# Antibody Fv designs against a cytochrome b5 heme-binding domain-containing protein

Target sequence: MAAQGIADAVQAYTGLSPAAAFTVGEITLEQLRAYDGKDPAKSILIAIRGQVYDVSRGRLFYGPQGPYSLFAGRDASRALALMSFDLNDLTGDLEGLSPDELEVLQDWEEKFKERYPVVGHLPGENGTAGAQPDHEAEKA

Starting Fv, with heavy (HC) and light (LC) chains each numbered sequentially: VH: QVQLVQSGAEVKKPGASVKVSCKASGYNFRMYRMHWVRQAPGQGLEWMGYISTNDGTTKYNEKFKGKATMTSDTSASTAYMELSSLRSDDTAVYYCARSYLLFNLLADYWGQGTTVTVSS VL: DIVMTQSPSTLSASVGDRVTITCKASQSIYNDLAWYQQKPGKAPKLLISDASKLRSGVPSRFSGSGSGTEFTLTISSLQPDDFATYFCQQYDDDPVTFGQGTKLEIK

Modelled complex:
Amino acid sequence: MAAQGIADAVQAYTGLSPAAAFTVGEITLEQLRAYDGKDPAKSILIAIRGQVYDVSRGRLFYGPQGPYSLFAGRDASRALALMSFDLNDLTGDLEGLSPDELEVLQDWEEKFKERYPVVGHLPGENGTAGAQPDHEAEKA
Amino acid sequence: QVQLVQSGAEVKKPGASVKVSCKASGYNFRMYRMHWVRQAPGQGLEWMGYISTNDGTTKYNEKFKGKATMTSDTSASTAYMELSSLRSDDTAVYYCARSYLLFNLLADYWGQGTTVTVSS
Amino acid sequence: DIVMTQSPSTLSASVGDRVTITCKASQSIYNDLAWYQQKPGKAPKLLISDASKLRSGVPSRFSGSGSGTEFTLTISSLQPDDFATYFCQQYDDDPVTFGQGTKLEIK
Repeated sequence: MAAQGIADAVQAYTGLSPAAAFTVGEITLEQLRAYDGKDPAKSILIAIRGQVYDVSRGRLFYGPQGPYSLFAGRDASRALALMSFDLNDLTGDLEGLSPDELEVLQDWEEKFKERYPVVGHLPGENGTAGAQPDHEAEKA
Repeated sequence: QVQLVQSGAEVKKPGASVKVSCKASGYNFRMYRMHWVRQAPGQGLEWMGYISTNDGTTKYNEKFKGKATMTSDTSASTAYMELSSLRSDDTAVYYCARSYLLFNLLADYWGQGTTVTVSS
Repeated sequence: DIVMTQSPSTLSASVGDRVTITCKASQSIYNDLAWYQQKPGKAPKLLISDASKLRSGVPSRFSGSGSGTEFTLTISSLQPDDFATYFCQQYDDDPVTFGQGTKLEIK
């Protein structure tokens, strides 16, 4: 057995991942723009209600040639609530949305959490809106 | 309950065209893509492409560009696939199947299939 | 295109047997793999998504495992209703591709 083969078997057997979870922590909307999929060395990130999701596994959709590339590197909160692909709706401003539209946003948010890791959050005002459930329980 | 009901079997001659329909019910048609998948007799499954029923955007498997044309009628909750210039090797069962818009290409519900037979 | 290769192509087994079907991807697909059951004249039925997530209403004797390039479907104790053709599917990249199928026959 080659030494490389034994090392690979130990890694698979122990279940340890060689890569640490990617995080960006607190990130501004200006900084978020750098994660729009145009740089293949960077993750693709989307902000939804103050939480920042790594959608790199969805590069088929959010990469520069994907049908949803407009969301990459942006706050998609309002656009998701409205089911809109209008660039003017790429904002975290939820003012004027109906209860039904906010429910649509919540449904999308739940599905993003199921598929994509949360890797950061937007500053202050958005952080209070996007607090993680387990984090809230810990503070209590 | 989610249902995808496809149009009935078709028998066609070479050179003709056929349009298969897939009527959806029990869910918000705009929030899903509709995929088309073919299965030739005794063969496996081949993905042909999808249509995003929210805006009509299509994505075709390169193998089927020029052969298949996918459309939808959102007001009727119906997706269509037209096959042109039919040949005997287009004989297959054609399935519609849905996936969530904005997410992966996982097909969670399938239509019953439409048999298209192309013979001289 | 990501090539999905299943083995075996045909598997003969008896009621009560444990059976294993494997699926290999030509490149990493992470856990973006589904398993389908198809009976003659019927549409495929989704059994497992995300490599190991058992779909609602699917008997617990079905299980899936694997990530990256190698995946398995296991039926722990084969029942008469389980004789069918099984397909894997990747949904990591377009075109979506399927394995060629494994026909599970009664021995």

All structures and binding effects here are computed rather than measured.

## The Arg57–Tyr68 stretch

The first design combines HC p.Leu105Asp with LC p.Asn31Asp, and predicted affinity increases over the start. In CDR-L1, Asp31 turns a hydrogen bond to target Arg57 into a salt bridge. In CDR-H3, Asp105 gives up most of leucine's contact with target Phe61. The charge pair plausibly outweighs the lost packing, though neither swap is tested alone. Both enter the parent sequence, the baseline for what follows.

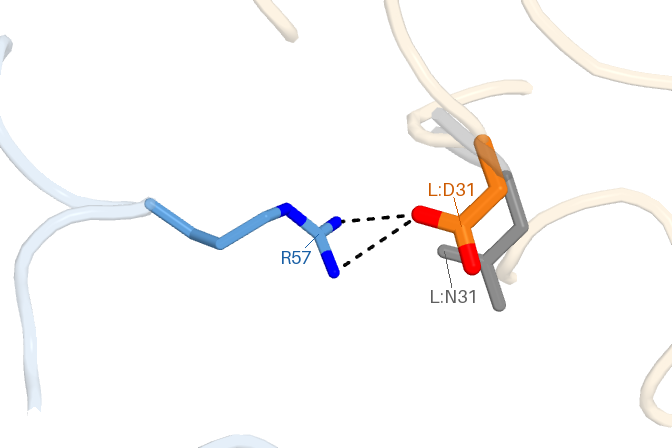
LC p.Asn31Asp beside target Arg57, with the old side chain gray, the new one orange and the target blue. Dashes in these pictures mark polar contacts in a single prediction; the text goes by what most predictions agree on, which may be fewer bonds.

The HC p.Asn28Thr, HC p.Leu101Phe variant is predicted to bind worse than the parent sequence. Thr28 in CDR-H1 loses a faint contact with target Val104. In CDR-H3, Phe101 keeps the backbone hydrogen bond to target Tyr68, but its packing moves from Tyr68 to Met83, Phe85 and Trp108. HC Asn54 meanwhile loses target Met83, perhaps crowded out by the ring.

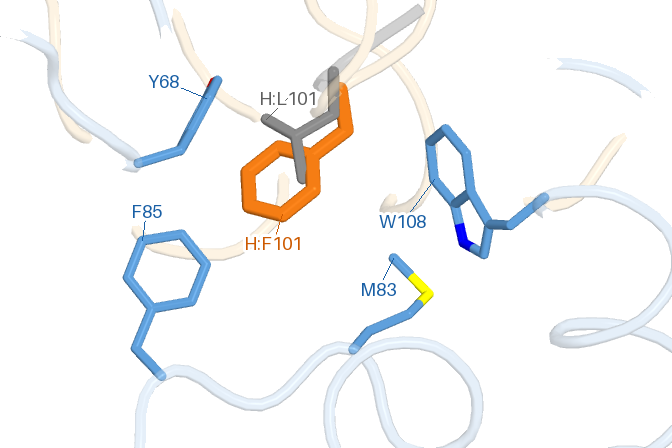
HC p.Leu101Phe with target Tyr68, Met83, Phe85 and Trp108.

Swapping in LC p.Arg55Asn and LC p.Asp94Ser leaves modelled affinity about unchanged, and neither is kept. Position 55 in CDR-L2 has no lasting target contact either way. In CDR-L3, serine only grazes target Leu60 where aspartate rests against it, suggesting that this contact matters little.

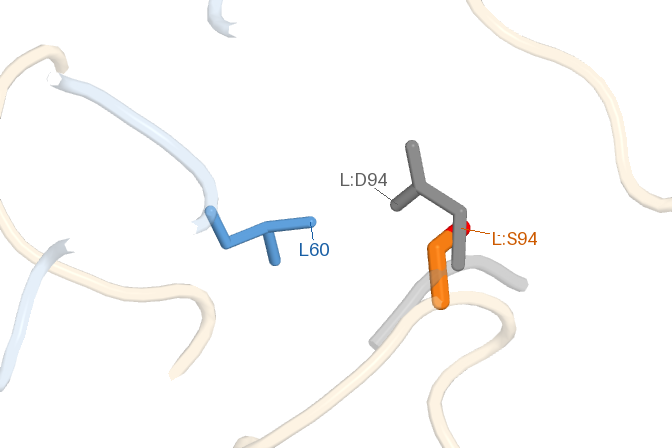
LC p.Asp94Ser beside target Leu60.

## Around Met83, Trp108 and Lys111

In the model, HC p.Asn54Tyr with HC p.Tyr100Lys appears to compromise binding. Tyr54 in CDR-H2 stays against target Met83, hydrogen-bonds to its backbone and reaches Phe85. In CDR-H3, however, Lys100 leaves target Lys111, tyrosine's hydrogen-bond partner, for Trp108, possibly through charge repulsion. HC Leu101 also loses its backbone bond to target Tyr68, and HC Phe103 its contact with target Tyr116.

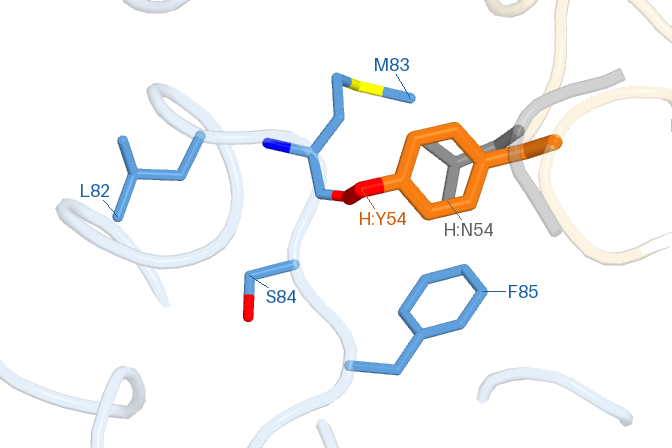
HC p.Asn54Tyr with target Leu82, Met83, Ser84 and Phe85.

With HC p.Met31Trp and LC p.Asp50Gln, computed affinity roughly matches the parent sequence, which stays. Trp31 in CDR-H1 retains target Met83 but loses Trp108. Gln50 in CDR-L2 trades a salt bridge to target Arg115 for a hydrogen bond to the Glu114 backbone, and HC Asn54 loses target Met83. The contacts don't explain why these losses are tolerated.

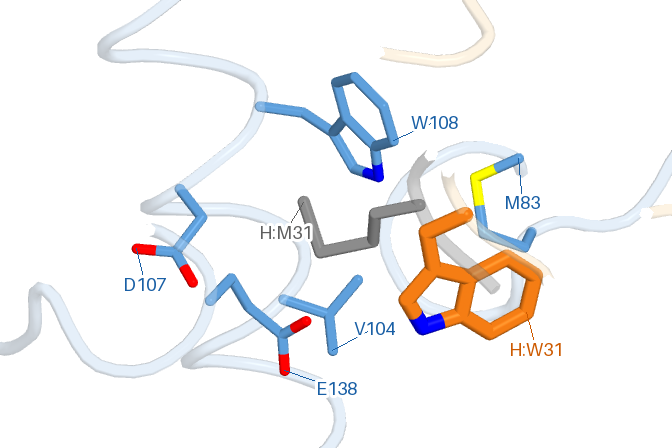
HC p.Met31Trp with target Met83, Val104, Asp107 and Trp108.

The HC p.Tyr100Phe, HC p.Leu102Ile design is expected to bind less well. Ile102 in CDR-H3 preserves leucine's backbone hydrogen bond to target Tyr62 and its packing against Tyr68, Phe71 and Trp108. Phe100 lies against target Trp108 and Lys111 but lacks the hydroxyl that bonds to the lysine, and HC Leu101 again loses its bond to target Tyr68. Those polar losses are a plausible cause.

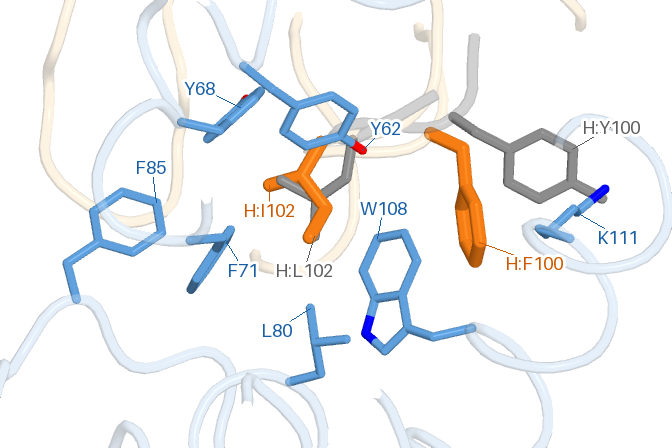
HC p.Leu102Ile and p.Tyr100Phe among target Tyr62, Tyr68, Phe71, Trp108 and Lys111.

## Tyr68 and the surrounding surface

Together, HC p.Leu101Thr and LC p.Asp94Glu compromise predicted affinity. LC Glu94 meets target Leu60 just as aspartate does. HC Thr101 still hydrogen-bonds to target Tyr68 and now contacts Trp108, but leucine's packing against Tyr68 is gone. A short, polar side chain probably covers that ring poorly.

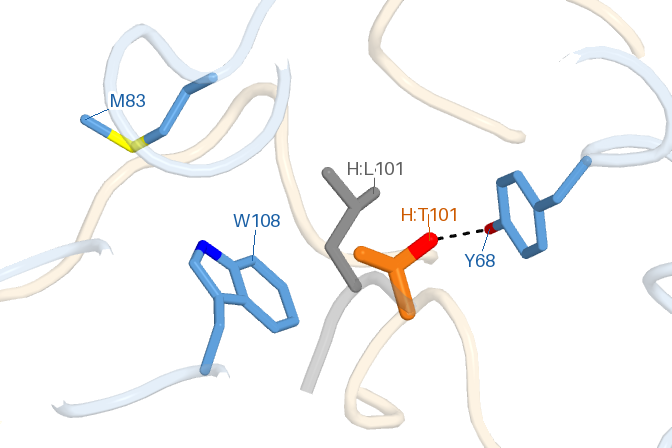
HC p.Leu101Thr with target Tyr68, Met83 and Trp108.

By the prediction, HC p.Met31Arg with the reversion HC p.Asp105Leu weakens binding. Leu105 settles against target Leu60 and Phe61. But where methionine lies on target Met83 and Trp108, Arg31 only brushes Met83 and Val104, and HC Asn54 loses Met83 too. A charge seems ill suited to this nonpolar patch.

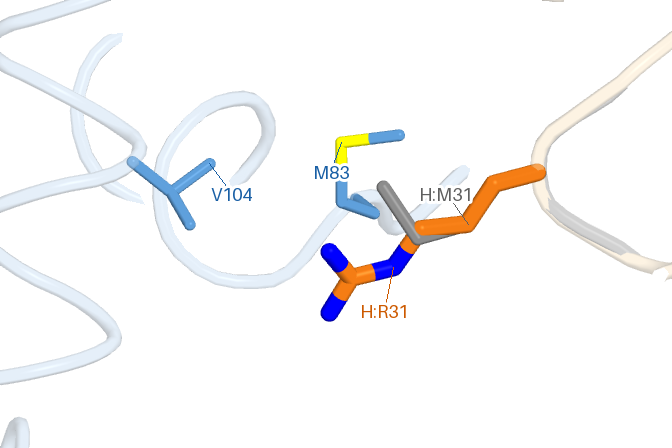
HC p.Met31Arg near target Met83 and Val104, with the old binder laid onto the new pose.

With HC p.Arg33Lys and HC p.Leu102Ile, modelled affinity falls below the parent sequence. Arg33 in CDR-H1 leans on target Phe61 and hydrogen-bonds to Tyr68, whereas the shorter lysine scarcely reaches either. HC Ile102 adds target Leu80 and Phe85, but the pose shifts and HC Leu101 loses its packing against target Tyr68. Arginine may help hold the binder in register.

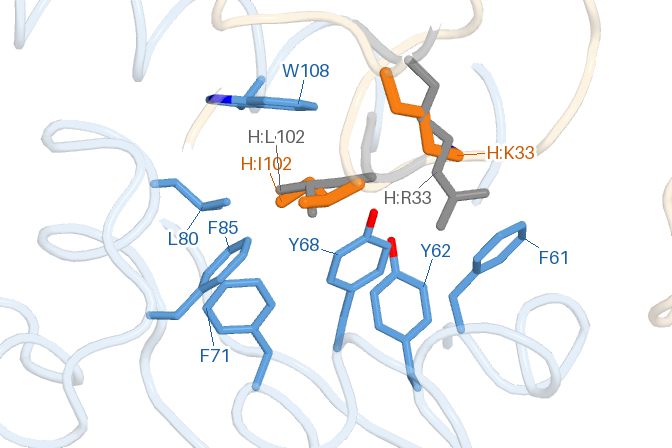
HC p.Leu102Ile and p.Arg33Lys among target Phe61, Tyr62, Tyr68, Leu80 and Phe85.

## The Lys111–Tyr116 stretch

The HC p.Arg30Ile, LC p.Lys53Met variant is computed to bind worse. Position 30 in CDR-H1 only skims target Met83 with either side chain, while Met53 in CDR-L2 forfeits the salt bridge to target Glu114, the likelier cost. Elsewhere, HC Asp105 gains target Phe61 and HC Asn54 loses target Met83.

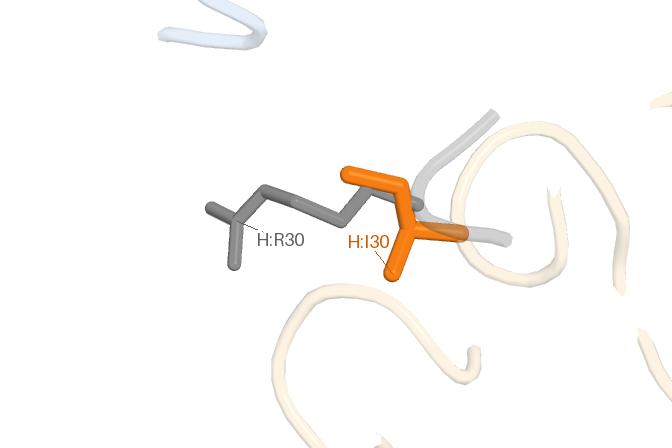
HC p.Arg30Ile, with no target residue close enough to draw.

The swaps HC p.Phe103Ile and HC p.Asp105Leu boost predicted affinity. Ile103 in CDR-H3 keeps target Lys111, Phe112 and Arg115, adds Trp108, and replaces packing against Tyr116 with a backbone hydrogen bond. Leu105 covers target Leu60 and Phe61, a natural match for leucine. HC Leu102 gains target Phe112 and LC Tyr30 gains target Arg57, while HC Leu101 loses its Tyr68 bond and LC Asp94 its Leu60 contact. Better hydrophobic fit probably prevails, and both swaps join the parent sequence.

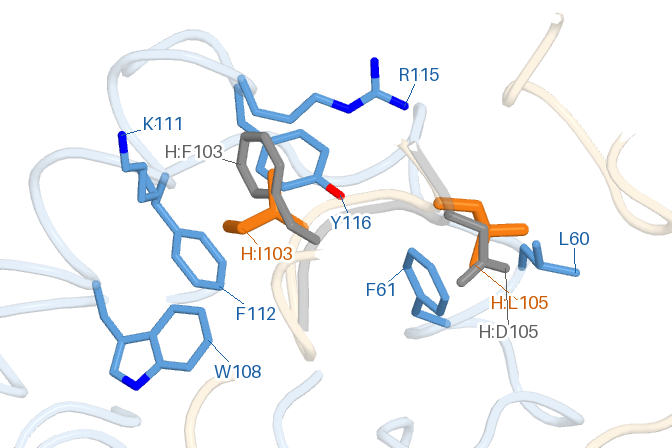
HC p.Phe103Ile and p.Asp105Leu with target Leu60, Phe61, Trp108, Lys111, Phe112, Arg115 and Tyr116.

In the model, HC p.Arg33Trp with HC p.Ile103Glu compromises binding severely. Of isoleucine's target partners, Glu103 retains only Arg115, and Trp33 moves from target Phe61 to Tyr68. HC Leu101 regains its Tyr68 bond, but HC Leu102 loses target Phe71 and LC Tyr30 loses target Arg57. A carboxylate is probably costly among these aromatic rings, though the tryptophan may share the blame.

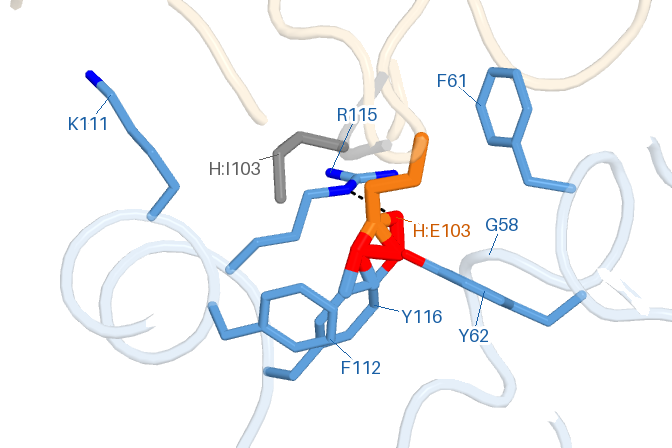
HC p.Ile103Glu with target Lys111, Phe112, Arg115 and Tyr116.

With HC p.Tyr100Asp and LC p.Asp92Tyr, computed affinity rises above the parent sequence. Asp100 gives up target Trp108 but converts the hydrogen bond with Lys111 into a salt bridge. Tyr92 in CDR-L3 lightly touches target Arg57 and Leu60, where aspartate has no stable contact. HC Ile103 loses target Trp108, yet hydrogen bonds form from HC Tyr32 to target Lys111 and from HC Arg33 and Leu101 to target Tyr68. This polar network may explain the gain, and both swaps are kept.

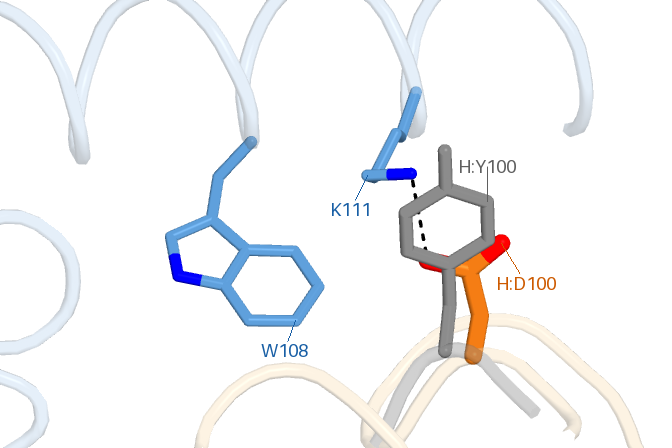
HC p.Tyr100Asp with target Trp108 and Lys111.

## Leu60, Phe61 and Tyr68

The HC p.Leu101Tyr, LC p.Asp93Trp design is predicted to bind worse. Tyr101 keeps leucine's contacts and adds target Met83 and Phe85. Trp93 in CDR-L3 lies against target Arg59 and Leu60, where aspartate only grazes Leu60. The added contacts don't explain the result, though it echoes the design with phenylalanine at HC 101.

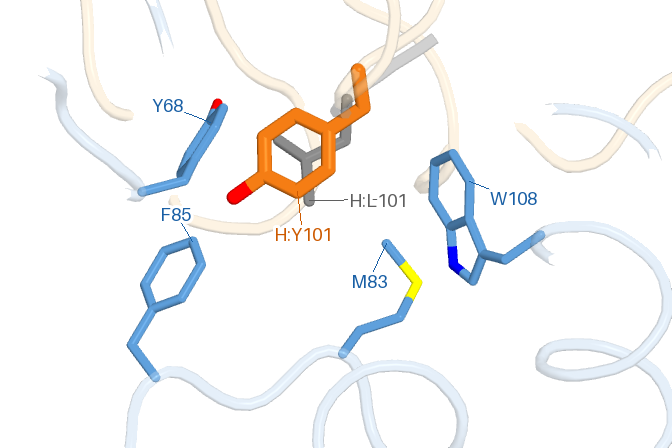
HC p.Leu101Tyr with target Tyr68, Met83, Phe85 and Trp108.

Pairing HC p.Arg33Gln with LC p.Lys53Tyr lowers modelled affinity. Gln33 hardly reaches target Phe61 or Tyr68, Tyr53 loses the salt bridge to target Glu114, and HC Leu101 loses its Tyr68 bond. Either swap could account for the decline.

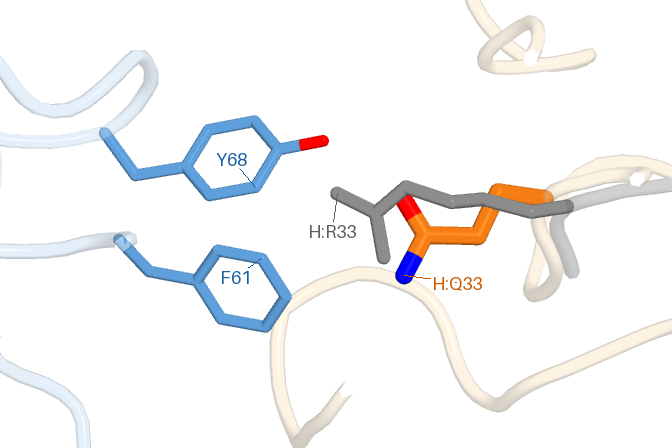
HC p.Arg33Gln with target Phe61 and Tyr68.

## The whole interface

The best design carries HC p.Tyr100Asp, HC p.Phe103Ile, LC p.Asn31Asp and LC p.Asp92Tyr, with HC 105 back to leucine. It is predicted to bind far better than the start, through a confidently modelled interface.

Final sequence: VH: QVQLVQSGAEVKKPGASVKVSCKASGYNFRMYRMHWVRQAPGQGLEWMGYISTNDGTTKYNEKFKGKATMTSDTSASTAYMELSSLRSDDTAVYYCARSDLLINLLADYWGQGTTVTVSS VL: DIVMTQSPSTLSASVGDRVTITCKASQSIYDDLAWYQQKPGKAPKLLISDASKLRSGVPSRFSGSGSGTEFTLTISSLQPDDFATYFCQQYYDDPVTFGQGTKLEIK

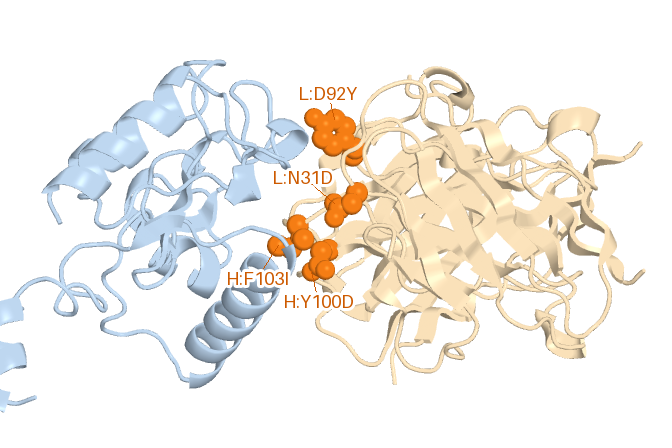
The final complex, target pale blue and binder pale orange, with side chains that differ from the start as orange spheres.

The predictions favor an aliphatic CDR-H3 against the target's aromatic surface: HC Leu101 on Tyr68 and Trp108, HC Leu102 among Tyr68, Phe71, Trp108 and Phe112, HC Ile103 beside Phe112, and HC Leu105 over Leu60 and Phe61. Backbone hydrogen bonds tie this loop to target Tyr62, Tyr68 and Tyr116. Alongside it, HC Met31 covers target Met83 and Trp108, and HC Arg33 spans target Phe61 and Tyr68.

Around that core they favor complementary charges: aspartate at HC 100 for target Lys111, aspartates at LC 31, 32 and perhaps 50 for target Arg57 and Arg115, and lysine at LC 53 for target Glu114.

Because the swaps come in pairs, each preference remains an inference. With that caution, the predictions argue against aromatics or threonine at HC 101, isoleucine at HC 102, glutamate at HC 103, lysine or phenylalanine at HC 100, arginine at HC 31, and replacing HC Arg33 or LC Lys53.